The target is the DNA-binding transcriptional regulator FrlR from Streptomyces.

Target sequence: MSDDDSFEVLYEYVRIADLVAADIASGRLPLGARLPGEQELADLHGVSVSTSRRVRRELVRRGLVRALPAKGTFVIRTSPVDPGHDEAPPPSP

Starting antibody Fv, with each chain numbered sequentially: VH: EVQLVQSGAEVKKPGSSVKVSCKASGYSITLIVIHWVRQAPGQGLEWIGEIVPLIDYAKYNQKFKDRATLTVDKSTSTAYMELSSLRSEDTAVYYCARIDVRDNSKAFDVWGQGTLVTVSS VL: DIQMTQSPSSVSASVGDRVTITCKASQSIGIALAWYQQKPGKSPKLLIYKASTLQSGVPSRFSDSGSGTDFTLTISSLQPEDFATYFCQQYYSDTPTFGGGTKVEIK

Backbone model:
């Protein structure tokens, strides 16, 4: 993986996670809804499965979704847990 | 008015089980996460686990995972905590507490009144 | 698990005194910190969340400063009703943990 690929993957997973978080906040993706699987999410956004896996992990880290083994990943909150200033976002492009 | 009302005090023998109830009123139980916390006499607070009623998902403190069972009955808006194989060191006040899934924090803004469980011969 | 170290374990103070209570996390928790007040025989009551946000109905003499690992609860002018035990709690991880508590005694 080149440095350019790593840089793009880092920014892309944050951007996609933000898009999904906005869908959750607006109710377009409601409480209890199942997220697309990792392959489907990758296809929807034109990214690798590795990037879509990072998107899912980021949404879990924000507290918005919970992964249930063998069942999928589900929306459990409408607002992310506020991390404050100490949890800096990825560098801006 | 959001309230969590717990079942009454219990006296149990070592080796038995206890099931404490926590009824939510004034709010949909599917919009909250219920946590269970205990406090032994003169001691601090110890987290037992959480249940997410919306998706029927429970997560436990590793210390309790083999003895604690968290369930919810959505039709009665009641959460339950069952602790098995009781010992004297399980004597404590057991609290339920909630997080609103719409908040941007996971602080416990509403607590039940507590249920004293006494384990003695 | 994230360990929360709270100090002092107890403090005796007079009405009108400034009281400070510290809470230290074993790793950065950002602002994912809450403070609770517990009076004898009662359940805990939320005072502060997100490190510095007062819960509705909590008097302004309560405040918190800090982020990351070091947090300080301040009672600017101690009142008789502030006799209680205070706990900090992190909610950064999926396994919440509490400080050991600080008993505030009114002289």
């Amino acid at each position: 993986m080149s440095d350019d690929d790593s840089f793009e993957v880092l920014y892309e997973y944050v951007r996609i996670a933000d898009l999904v978080a906005a869908d959750i906040a607006s109710g377009r993706l409601p409480l209890g809804a199942r997220l697309p699987g990792e392959q489907e999410l990758a296809d929807l956004h034109g990214v690798s499965v590795s990037t879509s896996r990072r998107v899912r992990r980021e949404l879990v880290r924000r507290g918005l979704v919970r992964a249930l083994p063998a069942k999928g990943t589900f929306v459990i909150r409408t607002s992310p847990v506020d991390p404050g200033h100490d949890e800096a976002p990825p560098p801006s492009p | 008015e959001v309230q969590l009302v717990q079942s009454g005090a219990e006296v149990k023998k070592p080796g038995s089980s206890v099931k404490v109830s926590c009824k939510a009123s004034g709010y949909s139980i599917t919009l909250i996460v219920i946590h269970w916390v205990r406090q032994a006499p003169g001691q601090g607070l110890e987290w037992i686990g959480e249940i997410v009623p919306l998706i029927d998902y429970a997560k436990y403190n590793q210390k309790f995972k083999d003895r604690a069972t968290l369930t919810v009955d959505k039709s009665t808006s009641t959460a339950y905590m069952e602790l098995s194989s009781l010992r004297s060191e399980d004597t404590a006040v057991y609290y339920c507490a909630r997080i609103d899934v719409r908040d941007n924090s996971k602080a416990f803004d509403v607590w039940g009144q507590g249920t004293l469980v006494t384990v003695s011969s | 698990d994230i360990q929360m170290t709270q100090s002092p374990s107890s403090v005796s103070a007079s009405v009108g005194d400034r009281v400070t209570i510290t809470c230290k996390a074993s790793q950065s928790i950002g602002i994912a910190l809450a403070w609770y007040q517990q009076k004898p025989g009662k359940s805990p009551k939320l005072l502060i969340y997100k490190a510095s946000t007062l819960q509705s109905g909590v008097p302004s003499r309560f405040s918190d400063s800090g982020s990351g690992t070091d947090f300080t609860l301040t009672i600017s002018s101690l009142q008789p009703e502030d006799f209680a035990t205070y706990f900090c709690q992190q909610y950064y991880s999926d396994t919440p943990t509490f400080g050991g508590g600080t008993k505030v005694e009114i002289k």

All structures and binding effects here are model predictions, and experiments might show something different.

The first mutant, VH N104->R, is predicted to be damaging. This CDR-H3 asparagine makes a backbone-to-backbone hydrogen bond with target D82, and with arginine the complex cannot be modelled reliably. Arginine has the same backbone groups, so its size or charge may be unsettling the loop.

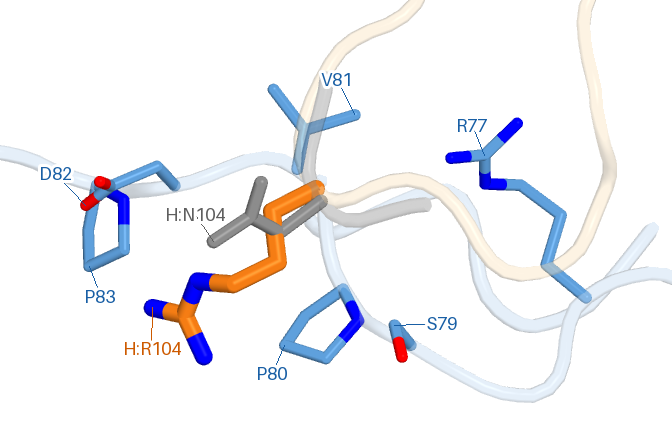
VH N104->R near target R77, V81 and D82, with the old side chain gray, the new one orange and the target's residues blue. Only one of the repeated predictions is pictured each time, with dashes for its possible hydrogen bonds; the description keeps to bonds found in a majority of the models.

VH N104->K also comes out behind in the prediction. The backbone pairing with target D82 again gives way to an uncertain binding mode. A nearby acid is apparently not enough to make a long, positive side chain welcome.

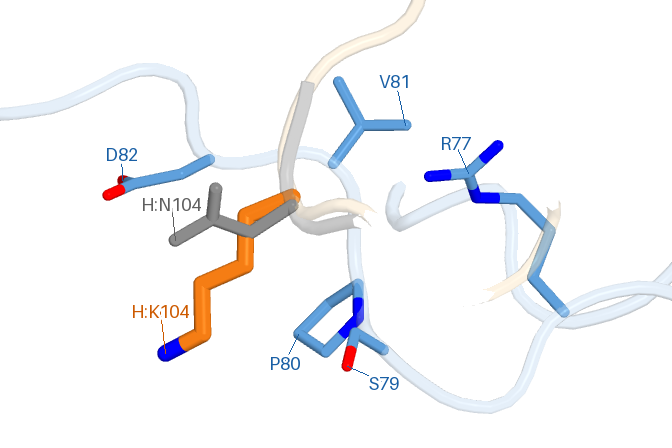
VH N104->K with target P80, V81 and D82.

VL D94->G, in CDR-L3, is disfavored by the calculation. The aspartate only grazes target R66, yet without it no dependable pose emerges. Its charge may attract the arginine from a distance, or glycine may loosen the loop.

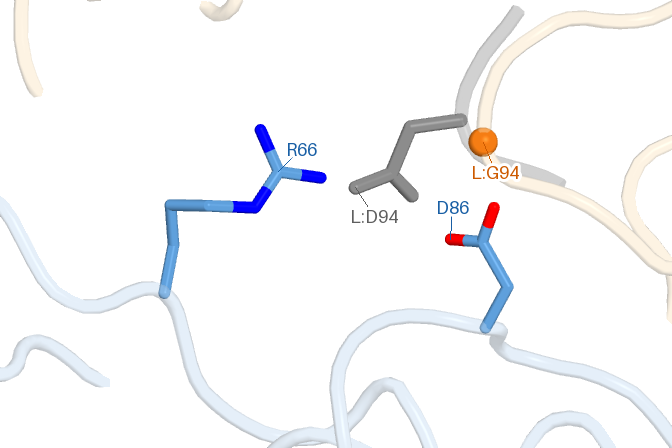
VL D94->G with target R66 and D86.

VH D103->P is predicted to be harmful. This CDR-H3 residue hydrogen-bonds to target R77 through its backbone, whereas the mutant has no clear placement. Proline's ring restricts the main chain and plausibly prevents the shape that this bond needs.

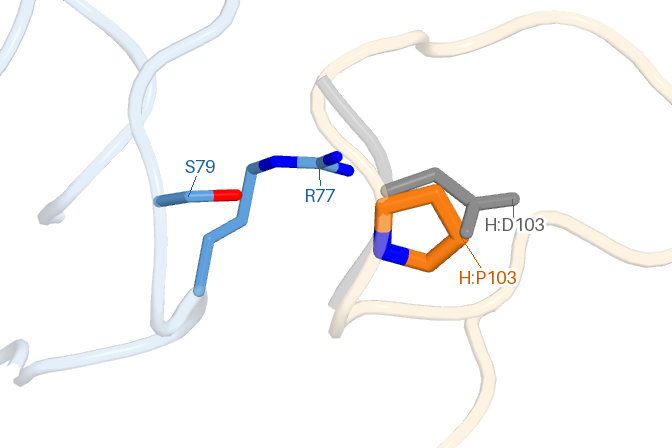
VH D103->P with target R77 and S79.

VH L54->V comes out far ahead in the prediction and replaces the starting design as the baseline. Both residues rest against target L31 and G32 from CDR-H2, and elsewhere VL K50 gains a salt bridge to target D82. The shorter valine may let the whole Fv sit better, although the unchanged local contacts do not explain so large a gain.

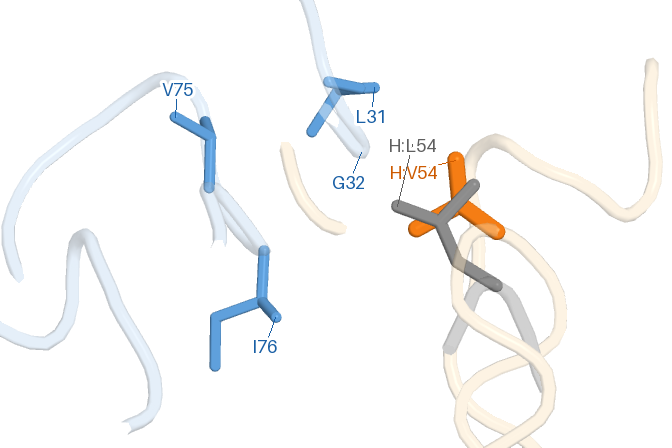
VH L54->V with target L31, G32, V75 and I76.

VH Y57->D is predicted to be advantageous and joins VH V54 in the baseline. The CDR-H2 tyrosine lies against R66 and L68 on a target strand. Aspartate keeps the leucine contact and forms a salt bridge with the arginine, the likely source of the gain. VH K59 now also leans on target R66, despite their shared positive charge.

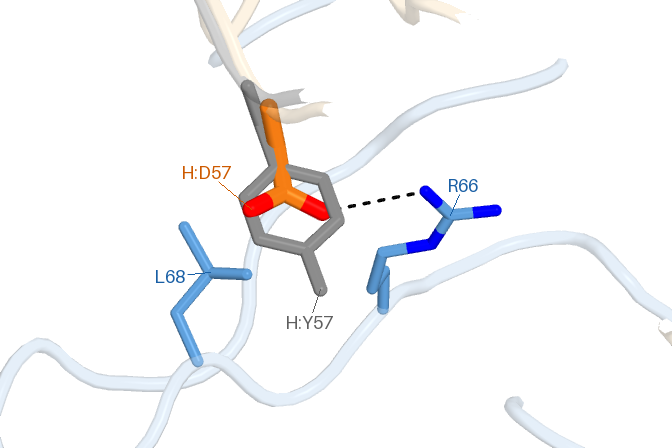
VH Y57->D with target R66 and L68.

VH V52->F/D57->Y/V101->Q is strongly disfavored by the calculation. In the baseline, the valines touch target I76 and L31, respectively, and the aspartate pairs with target R66. The mutant yields no trustworthy complex. Undoing the helpful aspartate probably contributes, and phenylalanine may crowd its site, but the effects cannot be separated.

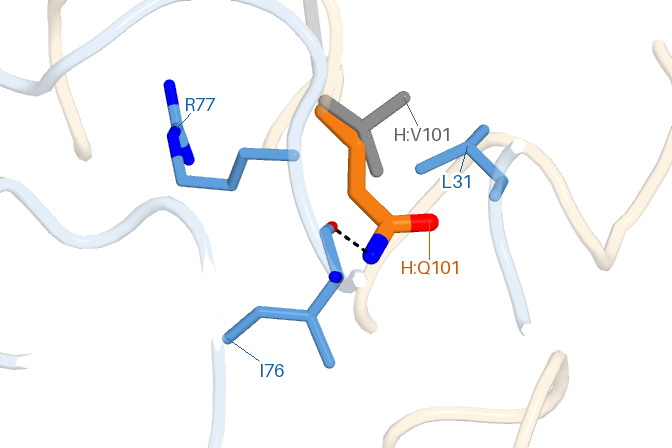
VH V101->Q with target L31, I76 and R77.

VH V52->D alone is predicted to be very damaging. The CDR-H2 valine sits against target I76, and with aspartate the binding mode becomes uncertain. Burying a charge against a nonpolar side chain means stripping away its water, a cost that nearby target R66 apparently cannot repay.

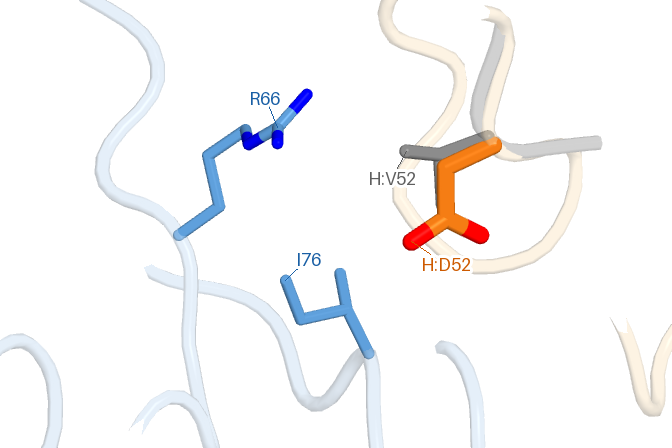
VH V52->D laid onto the baseline's pose, with target R66 and I76.

VH V101->Q/N104->M/K106->W falls far behind in the prediction. In CDR-H3, glutamine keeps the contacts with target L31 and T78 and adds I76, while tryptophan extends beyond target V81 to G63 and R77. Methionine, however, leaves target D82 for S79. The backbone bonds from VH R102 to target S79 and VH S105 to target R77 disappear, as does the contact of VL I31 with target G84, although VH D100 gains a bond to target R77. The added packing seems a poor exchange for the original backbone network.

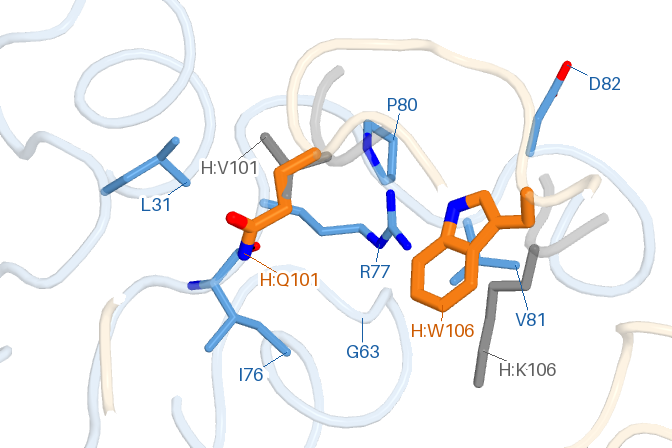
VH V101->Q/K106->W with target L31, G63, I76, R77 and V81.

VH T30->N is predicted to be harmless but offers no gain, so the baseline keeps threonine. Either residue merely brushes target L31, suggesting that this CDR-H1 position carries little of the interface.

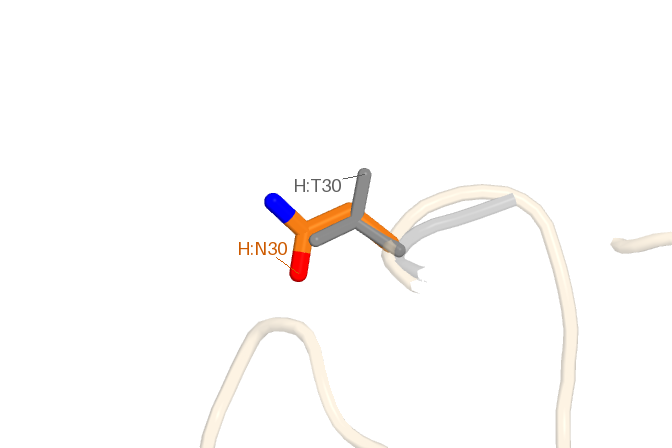
VH T30->N, with no target residue close enough to be drawn.

VH R102->N/D103->W combined with VL G30->Y is predicted to be very harmful. Asparagine hydrogen-bonds to target T78 and S79, replacing arginine's backbone bond to the latter, and tryptophan keeps the backbone bond to target R77. In CDR-L1, tyrosine lies against target P83, G84 and H85, where glycine only skimmed D86. These contacts do not explain the loss, and they show that a fuller interface need not fare better.

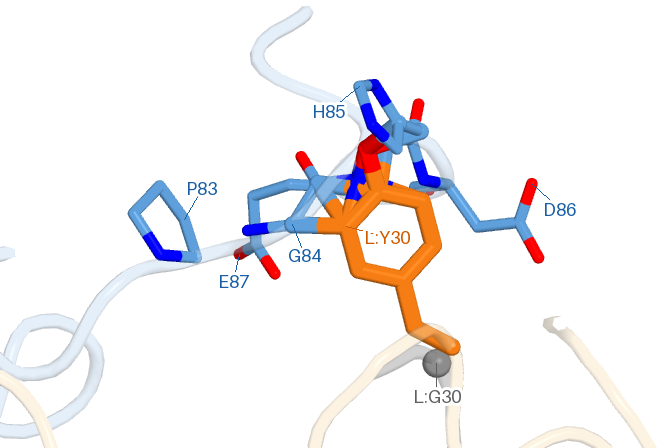
VL G30->Y with target P83, G84, H85 and D86.

The calculation strongly disfavors VH D103->N/N104->F/K106->V. The original residues engage target R77, D82 and V81, respectively, while the mutant cannot be positioned with confidence. A bulky ring at VH 104 is a reasonable suspect, given the arginine and lysine results, but it is not tested alone.

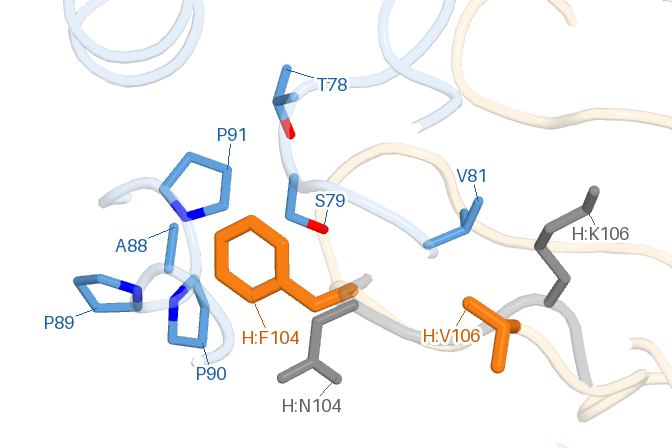
VH N104->F/K106->V with target T78, S79, V81 and A88 to P91.

VH K106->L is predicted to be tolerated, about level with the baseline, and is not carried forward. Leucine covers target V81 as lysine does, suggesting that lysine's hydrocarbon stem matters more here than its charge. VH S105 loses its backbone bond to target R77 with no evident net cost.

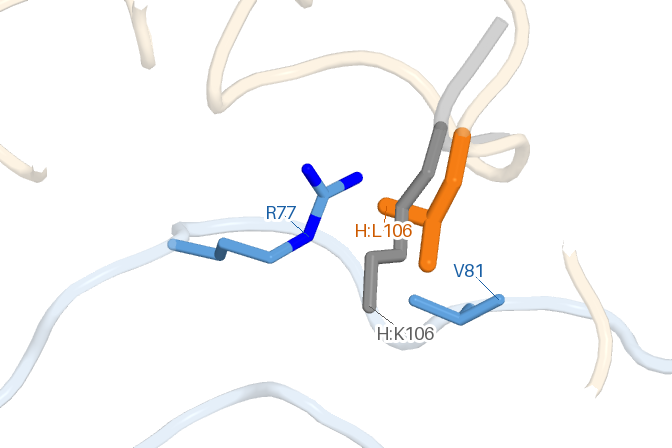
VH K106->L with target R77 and V81.

VH K59->D comes out behind in the prediction. On charge alone, an acid should suit target R66 better than this CDR-H2 lysine does. Yet lysine lies against the arginine, while the shorter aspartate makes no lasting target contact. The lost packing may matter, or another acid near VH E50 and D57 may concentrate too much negative charge.

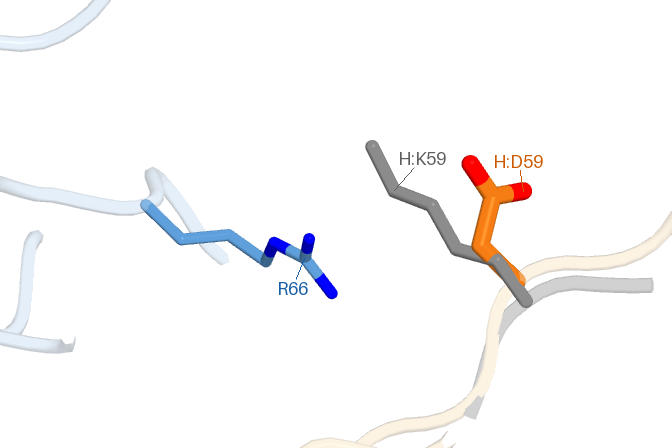
VH K59->D with target R66.

VH I55->V/D100->Q/N104->Y is predicted to be severely damaging, and the Fv shifts on the target. Valine retains target L68, F74 and I76 but loses R66. Glutamine turns a marginal contact with target R77 into a backbone bond, and tyrosine abandons target D82 for L64 and R77. Despite other new contacts, VH V54 loses target G32, and VH V101 loses both target L31 and its backbone pairing with T78. The shift probably sacrifices useful anchors, though no single substitution can be blamed.

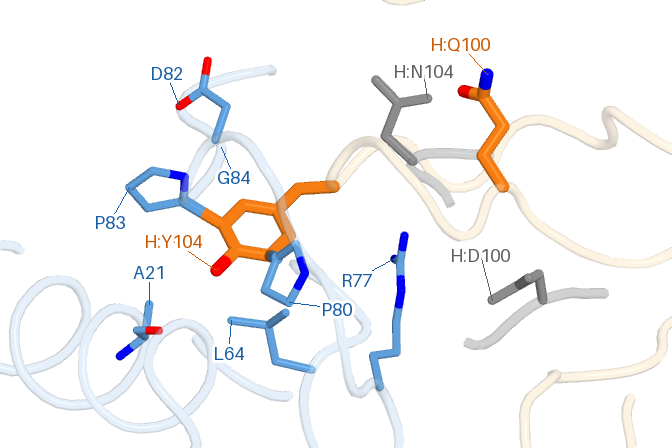
VH D100->Q/N104->Y with target L64, R77 and D82.

VH V33->I/D103->S/N104->D is favored by the calculation and becomes the baseline. In CDR-H1, isoleucine just reaches target I76 and R77, where valine had no steady contact. Serine preserves the backbone bond to target R77. Aspartate, much like asparagine in shape, keeps the backbone pairing and packing with target D82 despite bringing like charges together. Shape may thus outweigh repulsion at VH 104, but the gain belongs to the substitutions as a group.

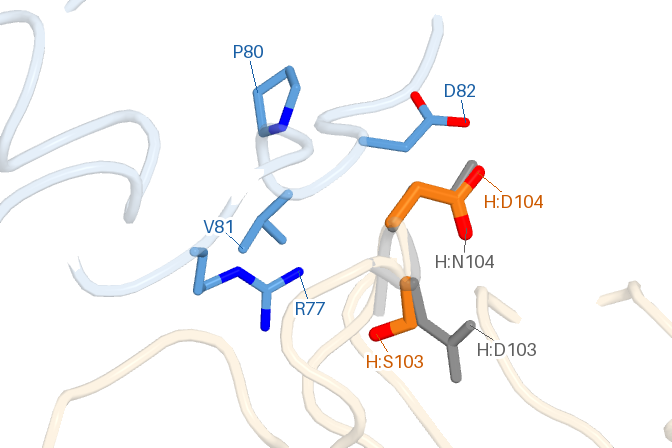
VH D103->S/N104->D with target R77, P80, V81 and D82.

The best design of the series carries VH V33->I/L54->V/Y57->D/D103->S/N104->D with VL unchanged. It comes out far ahead of the start in the prediction, and its interface is modelled with confidence.

Final sequence: VH: EVQLVQSGAEVKKPGSSVKVSCKASGYSITLIIIHWVRQAPGQGLEWIGEIVPVIDDAKYNQKFKDRATLTVDKSTSTAYMELSSLRSEDTAVYYCARIDVRSDSKAFDVWGQGTLVTVSS VL: DIQMTQSPSSVSASVGDRVTITCKASQSIGIALAWYQQKPGKSPKLLIYKASTLQSGVPSRFSDSGSGTDFTLTISSLQPEDFATYFCQQYYSDTPTFGGGTKVEIK

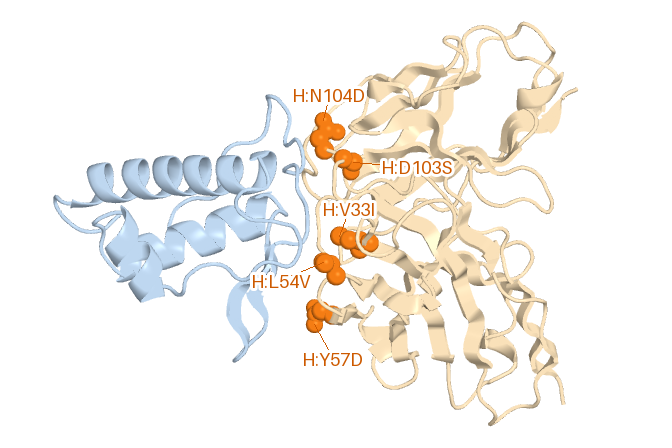
The whole final complex, with the target pale blue, the binder pale orange and the side chains that differ from the start as orange spheres.

Against FrlR, the predictions favor a CDR-H2 with compact nonpolar side chains: VH V52 on target I76, VH V54 rather than leucine on target L31 and G32, and VH I55 across target L68, F74 and I76. Around target R66, they favor salt bridges from VH E50 and D57, with lysine retained at VH 59.

The favored CDR-H3 holds the target loop from R77 to D82 largely through backbone hydrogen bonds from VH 101 to 105. Short polar residues appear to suit VH 103 and 104, and either lysine or leucine at VH 106 can cover target V81. VL I31 rests on target D82 to G84, and VL K50 supplies a positive partner for that aspartate. The predictions argue against aspartate at VH 52 or 59, proline at VH 103, long basic residues at VH 104, glycine at VL 94 and, on the weaker evidence of combined substitutions, added bulk in CDR-H3.